# Substitutions in a minibinder against a Microvirga LprI-like protein

The starting design is a 63-residue, three-helix minibinder directed at a lysozyme inhibitor LprI-like N-terminal domain-containing protein from Microvirga. All structures and binding effects described here are predicted by computation, not measured.

Target sequence: MKGNSFCFAILALALAAGWQPARAASFDCAKAETPDEKAVCADRALNDQDVEMSVLYTQLKPLLGMGARGDMEDAQVAWLKRRESCGGDRACLGRVYEERVLQLRGGFEALAKRGPF

Starting design: SEERIRYVKKFEAGVGEKIDNIAQLEALRGALEKSYKKMKNPDAKEFFKEMIEVVEKAIKRLQ

In silico complex, binder last:
Amino acid sequence: MKGNSFCFAILALALAAGWQPARAASFDCAKAETPDEKAVCADRALNDQDVEMSVLYTQLKPLLGMGARGDMEDAQVAWLKRRESCGGDRACLGRVYEERVLQLRGGFEALAKRGPF
Amino acid sequence: SEERIRYVKKFEAGVGEKIDNIAQLEALRGALEKSYKKMKNPDAKEFFKEMIEVVEKAIKRLQ
Repeated sequence: MKGNSFCFAILALALAAGWQPARAASFDCAKAETPDEKAVCADRALNDQDVEMSVLYTQLKPLLGMGARGDMEDAQVAWLKRRESCGGDRACLGRVYEERVLQLRGGFEALAKRGPF
Repeated sequence: SEERIRYVKKFEAGVGEKIDNIAQLEALRGALEKSYKKMKNPDAKEFFKEMIEVVEKAIKRLQ
């Protein structure tokens, strides 16, 4: 089950973290330590953006060749540092999530333009 | 688009085997629908539509 294990693992983590108060798809809210993580867990709109970002990331990455997949992983690490730099500032967090979601959607659009996908 | 078809089949198998919670499936559907609505390229939209249909079938089976 290797092709879909990645999608499964992230979804299971995100949804298995207790029912309330908030859940994130990219990390366990019970272990949130930094101000950005705590804000994402406490804000429904930020939480929804994290779920969307996580779904896009997990679905895009296996469609890429090895080099582009590595670049995608590096970009995700860099983006997480940008999110951390927002601290608990919810407007900053909203902007960095919106930008990442647009980038990830753009990745799917670029794949579709290249032909058979 | 044989790659798309192969991927959607793998996605369907993963959803069917690993997700037996309607709340999890509805969160996945919601995330896919948000991106579906924003995508402009027809092939990208069709890919997301196919994934949404997989998730909707799984929800129906659990109801």

Binder helix 1 lays Y7 and F11 against target Q59. Helix 2 crosses target V51 and V55, and its S35 hydrogen-bonds to target E52 and R105. The following loop meets target E109, while helix 3 sets F47 and F48 on a hydrophobic patch formed by target L56, L63, F108 and F117.

Each mutant is made from, and compared with, the template, meaning the best design so far. Substitutions are always in the binder.

## 1. A31->L/L32->P

A31 rests on target V51 and V55, and L32 on V55. Taken as a whole, this mutant is predicted to bind less tightly than the template. Its placement is uncertain, but proline probably disturbs helix 2, and leucine may crowd the valines.

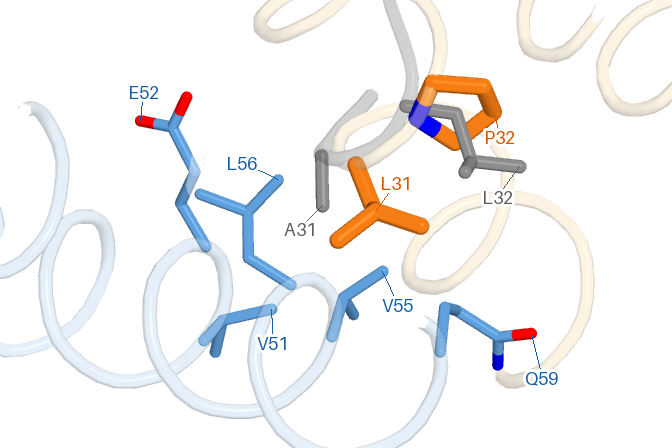
A31->L/L32->P is overlaid on the template pose near target V51 and V55, with old side chains gray, new ones orange and target residues blue. Here and below, any dashes link polar atoms that lie close in one sampled model; only those that persist from model to model count as bonds in the text.

## 2. A31->L/N41->L

A31 faces the same valines, while N41 touches target A112 and hydrogen-bonds through its backbone to target E109. Predicted affinity is lower than the template's. No reliable pose emerges; either extra bulk at position 31 or an altered loop could be responsible.

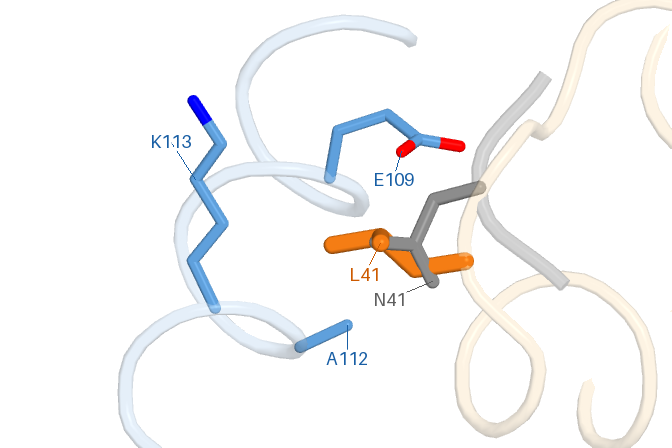
N41->L is shown beside target E109, A112 and K113.

## 3. K10->H/E17->F/F48->I

K10 grazes target N4, E17 has no steady partner, and F48 lies against target L56 and F108. The predicted effect is much weaker binding. The new contacts are unresolved, although branched isoleucine may fill the ring's space poorly.

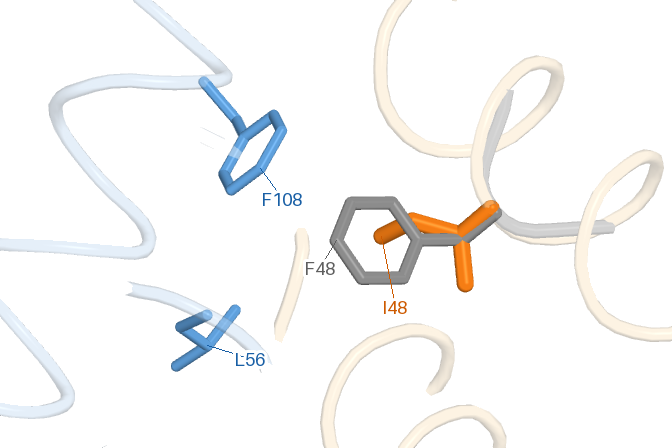
F48->I is overlaid on the template pose near target L56 and F108.

## 4. A27->T/N41->F/F48->L

A27 brushes target L15 and V51, N41 meets target E109 and A112, and F48 occupies the hydrophobic patch. This mutant is predicted to bind far less tightly. It cannot be placed reliably. Hydrophobicity alone may be insufficient at position 48, though the loop also changes.

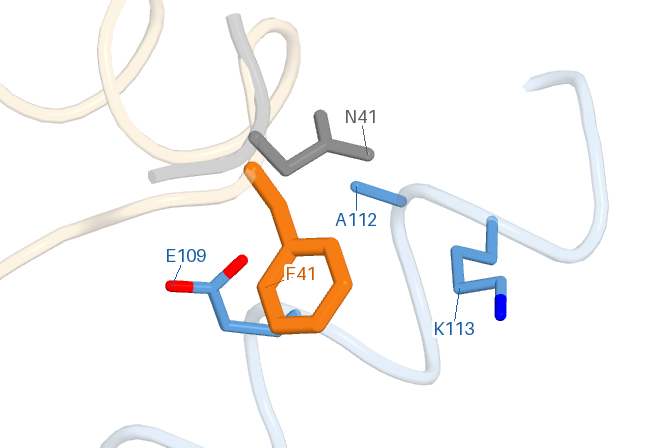
N41->F is overlaid on the template pose near target E109 and A112.

## 5. F11->I/S35->V/F48->R

F11 touches target Q59, S35 bonds to target E52 and R105, and F48 covers target L56 and F108. Computed affinity is much lower, with no dependable pose. Valine lacks serine's hydroxyl and arginine brings charge to a nonpolar surface, so either could contribute.

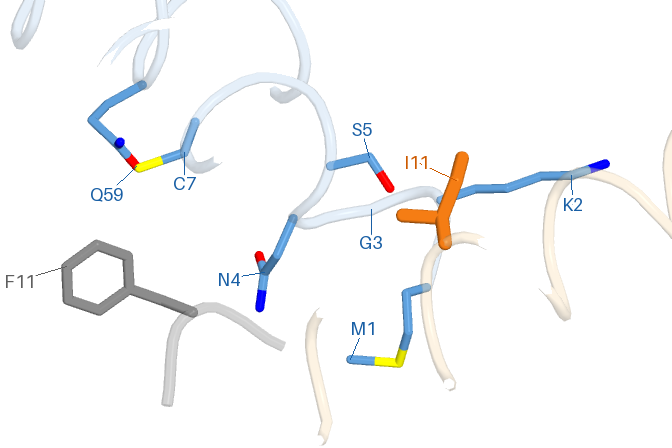
F11->I is overlaid on the template pose near target Q59 and the target's N-terminus.

## 6. K34->D/N41->A/F48->D

K34 forms a salt bridge with target E52, N41 meets target E109 and A112, and F48 sits on the patch. Binding is expected to become much weaker. The geometry is unsettled, but D34 could repel target E52, and burying D48 would probably be costly.

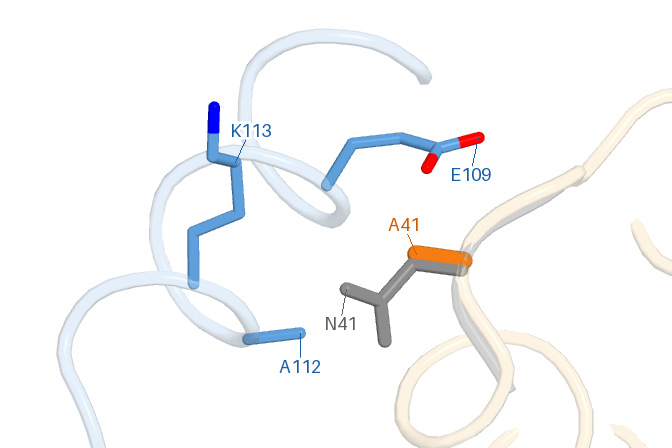
N41->A is overlaid on the template pose near target E109 and A112.

## 7. F11->D/G14->A

F11 leans on target Q59, whereas G14 makes no lasting contact. Together, the substitutions are predicted to loosen binding. No clear pose results; a small, charged aspartate plausibly loses the packing that the ring supplies.

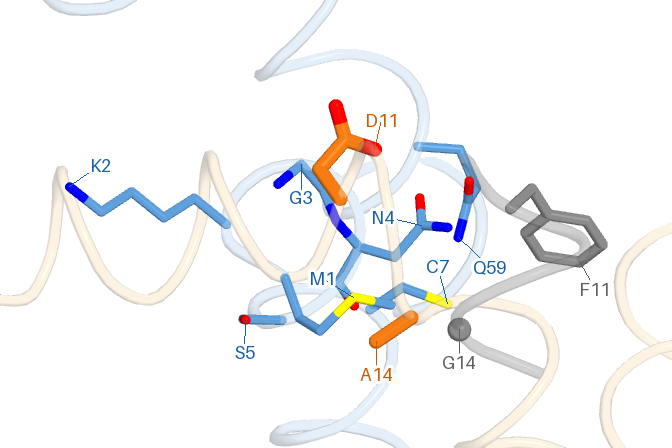
F11->D/G14->A is overlaid on the template pose near target N4 and Q59.

## 8. R4->L/E17->Y/F48->Y

R4 touches target F117, E17 lacks a stable partner, and F48 contacts target L56 and F108. Modelled affinity appears much lower, and the new contacts cannot be assigned. The patch may have no place for a hydroxyl, although losing R4 could also matter.

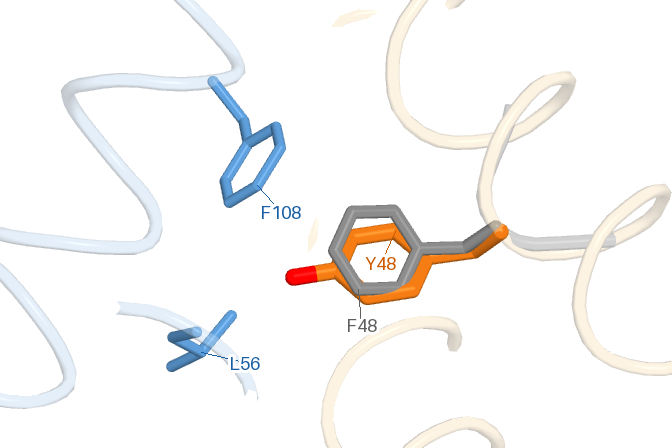
F48->Y is overlaid on the template pose near target L56 and F108.

## 9. K18->G/F48->M

K18 lies against target F8, and F48 against the patch. The computed effect is weaker binding, with the pose undetermined. The predicted loss is milder than in the preceding F48 mutants, perhaps because flexible methionine adapts better, but the accompanying substitutions differ.

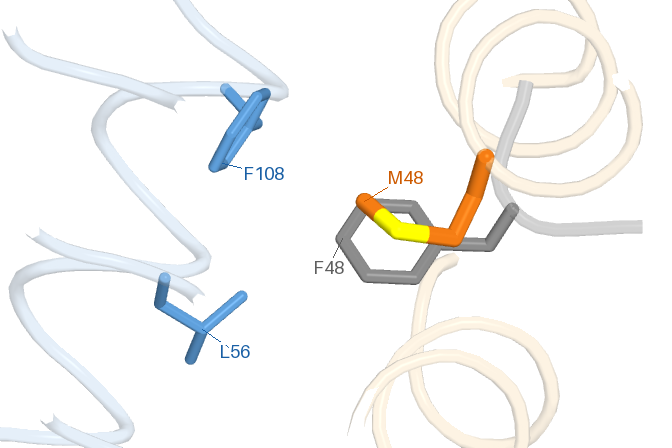
F48->M is shown beside target L56 and F108.

## 10. F11->Q/M51->L

F11 and M51 both press against target Q59. With both replaced, the mutant is predicted to bind less tightly. Its arrangement is unclear, but changing both neighbours may loosen the packing around that glutamine.

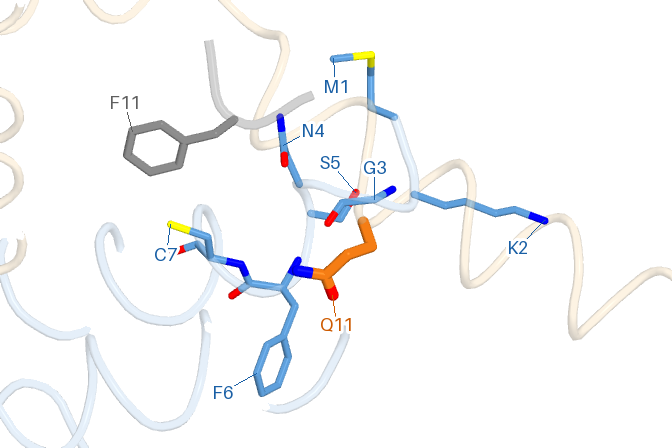
F11->Q is overlaid on the template pose near target residues M1 to C7.

## 11. S1->Y/F48->W

S1 only skims target F117, while F48 packs against target L56 and F108. Predicted affinity is far below the template's. No trustworthy pose is available, though tryptophan may be too large for the space that phenylalanine fills.

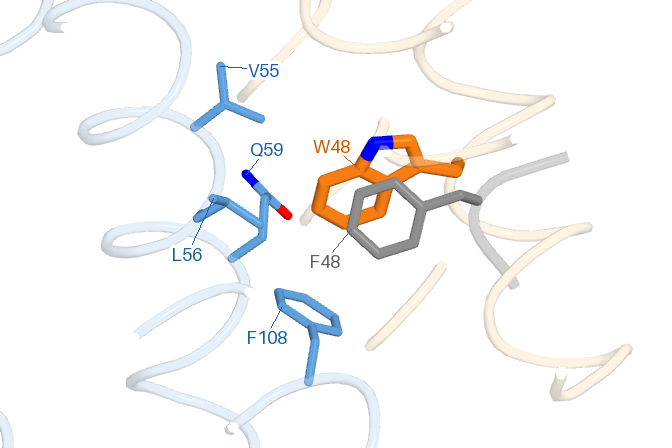
F48->W is shown among target V55, L56, Q59 and F108.

## 12. F11->Y/A31->E/K34->G

F11 contacts target Q59, A31 the target valines, and K34 target E52. The expected effect is weaker binding, with no settled placement. Adding an acid near target E52 while removing its salt bridge is plausibly unfavorable, and glycine may destabilize helix 2.

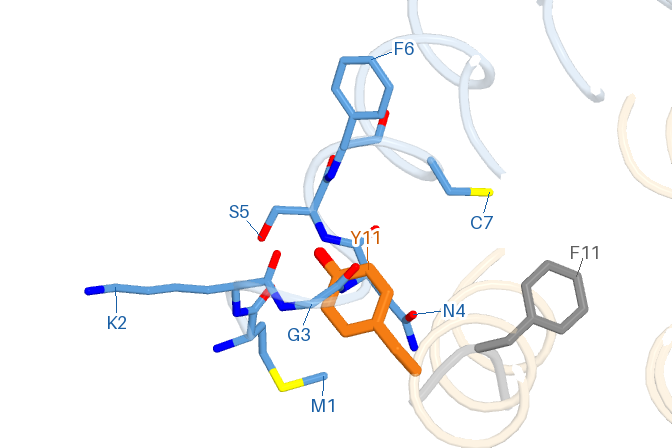
F11->Y is overlaid on the template pose near target residues M1 to C7.

## 13. V15->I/G16->Y

Neither V15 nor G16, both in helix 1, touches the target steadily. This mutant is predicted to bind more tightly and becomes the template, carrying both substitutions forward. I15 and Y16 also lack steady contacts, so direct interactions do not explain the gain. Replacing glycine may stabilize the helix.

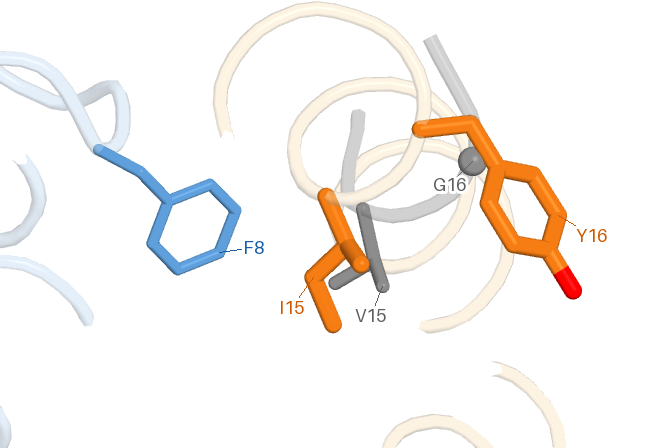
V15->I/G16->Y is shown with target F8.

## 14. S1->D/I19->F/F47->Y

In the new template, S1 touches target P116, I19 has no regular partner, and F47 nestles among target L63, F108 and F117. Computed affinity appears much lower. The pose is unresolved, but burying a hydroxyl among these nonpolar residues could be costly.

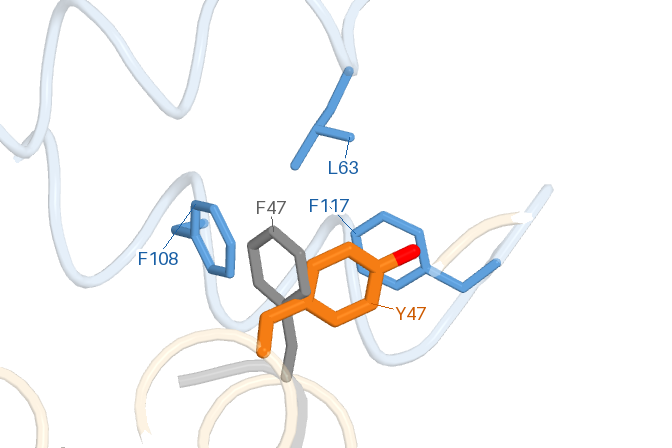
F47->Y is shown among target L63, F108 and F117.

## 15. Y7->L/G14->L/Q24->W

Y7 now hydrogen-bonds to the backbone of target P62 and rests on P62 and L63; G14 and Q24 have no steady contacts. The modelled effect is much weaker binding, without a reliable pose. Leucine's inability to make that hydrogen bond may contribute.

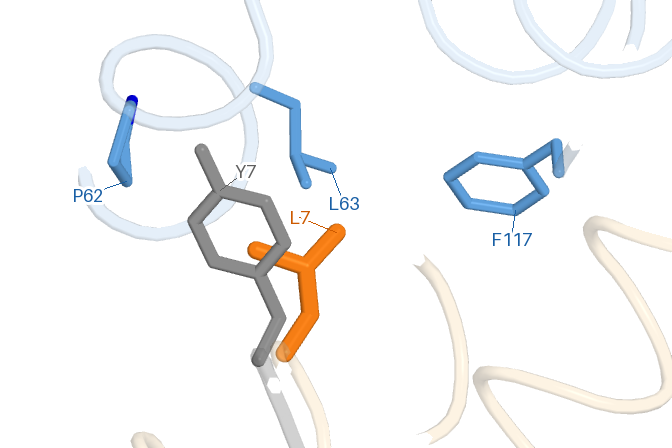
Y7->L is overlaid on the template pose near target P62, L63 and F117.

## 16. E3->Q/A31->D

E3 lightly touches target P116, and A31 fits against target V51, E52 and V55. This mutant is expected to bind far less tightly. Its contacts are uncertain, but aspartate would put negative charge beside two valines and a glutamate, probably a poor match.

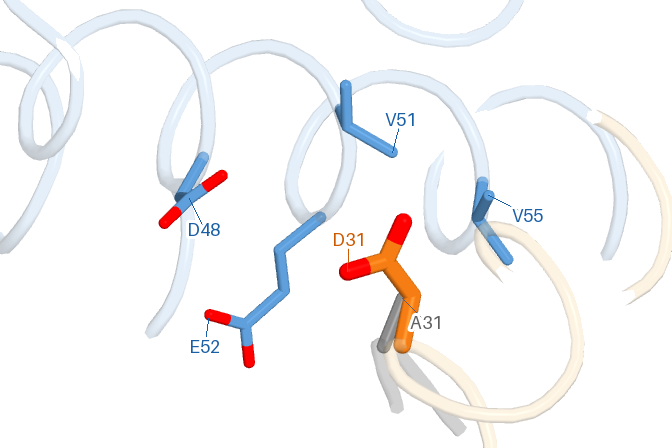
A31->D is shown near target D48, V51, E52 and V55.

## 17. F11->Y/K34->G

F11 meets target Q59, and K34 lies against target E52, now without a salt bridge. Predicted affinity is much lower, and no convincing pose emerges. This pair from mutant 12 thus appears harmful without A31->E, at least in this template. Lost packing, helix flexibility or the added hydroxyl could be responsible.

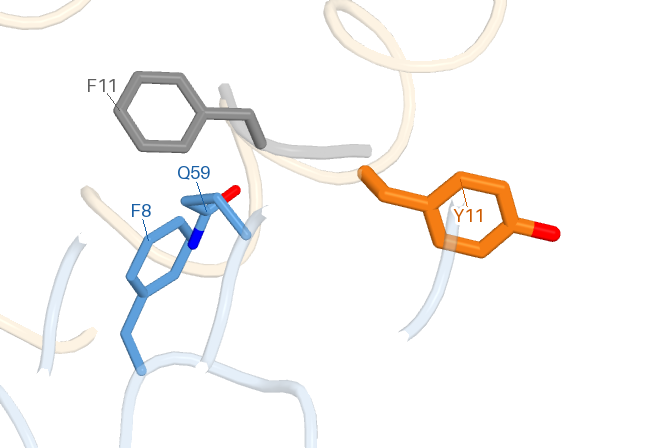
F11->Y is overlaid on the template pose near target F8 and Q59.

## 18. Y7->F/Q24->L

Y7 bonds to target P62 and touches target L63, while Q24 has no persistent partner. Binding is expected to become much weaker, with the placement in doubt. Phenylalanine keeps the ring, which suggests that the hydroxyl matters, although position 24 changes here as it does in mutant 15.

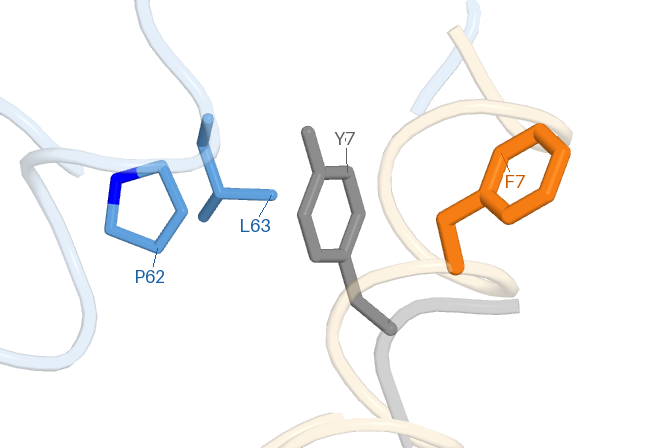
Y7->F is overlaid on the template pose near target P62 and L63.

## 19. Y7->R/K10->R/N21->D

Y7 engages target P62 and L63, whereas K10 and N21 make no steady contacts. Taken as a whole, this mutant is predicted to bind far more tightly, and it becomes the template.

R7 still lies against target P62 and L63 and hydrogen-bonds to target Q59; R10 and D21 have no steady partners. The pose shifts, bringing binder E3 onto target L63 and binder D43 onto target F117. Position 7 may need a long hydrogen-bond donor, which would suit tyrosine and arginine but exclude leucine and phenylalanine. Still, none of the three substitutions is tested separately.

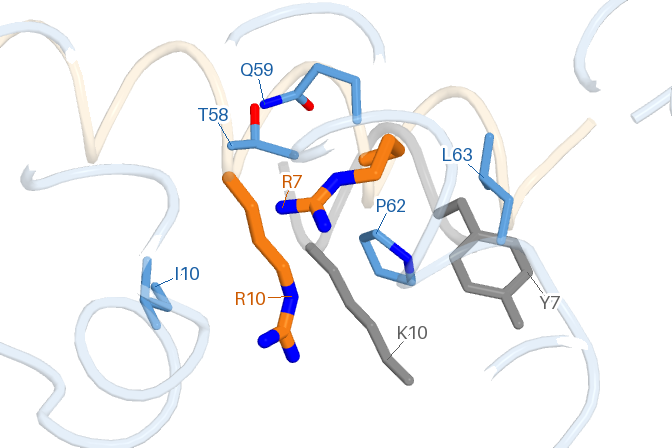
Y7->R/K10->R is shown near target T58, Q59, P62 and L63.

## The final design

Mutant 19 is the best design overall, with predicted binding far stronger than at the start and a confidently modelled interface. It carries Y7->R/K10->R/V15->I/G16->Y/N21->D.

Final sequence: SEERIRRVKRFEAGIYEKIDDIAQLEALRGALEKSYKKMKNPDAKEFFKEMIEVVEKAIKRLQ

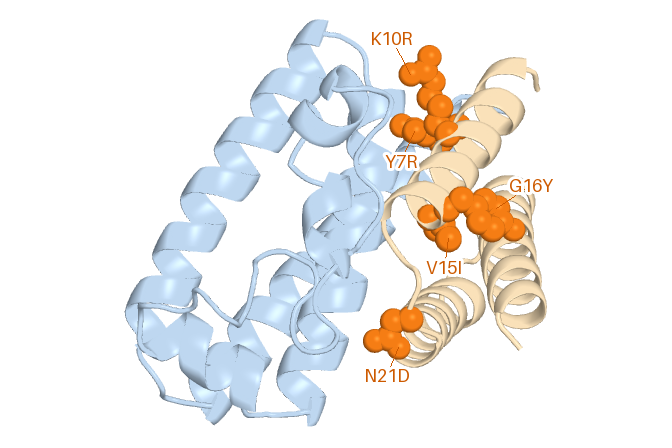
The final complex shows the target in pale blue and the binder in pale orange, with side chains that differ from the start as orange spheres.

## What this target wants from a binder

The predictions favor phenylalanine at binder positions 47 and 48, covering target L56, L63, F108 and F117. Around target Q59, they favor binder F11 and M51, with a long hydrogen-bond donor such as arginine at position 7. Along helix 2, they favor leucines at 28 and 32 against target V55, a small alanine at 31, lysine at 34 beside target E52, and serine at 35 bonding to target E52 and R105. In the loop, M39 packs against target R105 and F108, while the backbone of K40 and N41 holds target E109. Positions without steady contacts, such as 15 and 16, also deserve attention.

Because every mutant combines substitutions, these preferences remain inferences. The predictions argue against charge, hydroxyls or altered shapes on the hydrophobic patch, acids or bulk at position 31, a purely nonpolar residue at position 7, and proline or glycine in the contacting stretch of helix 2.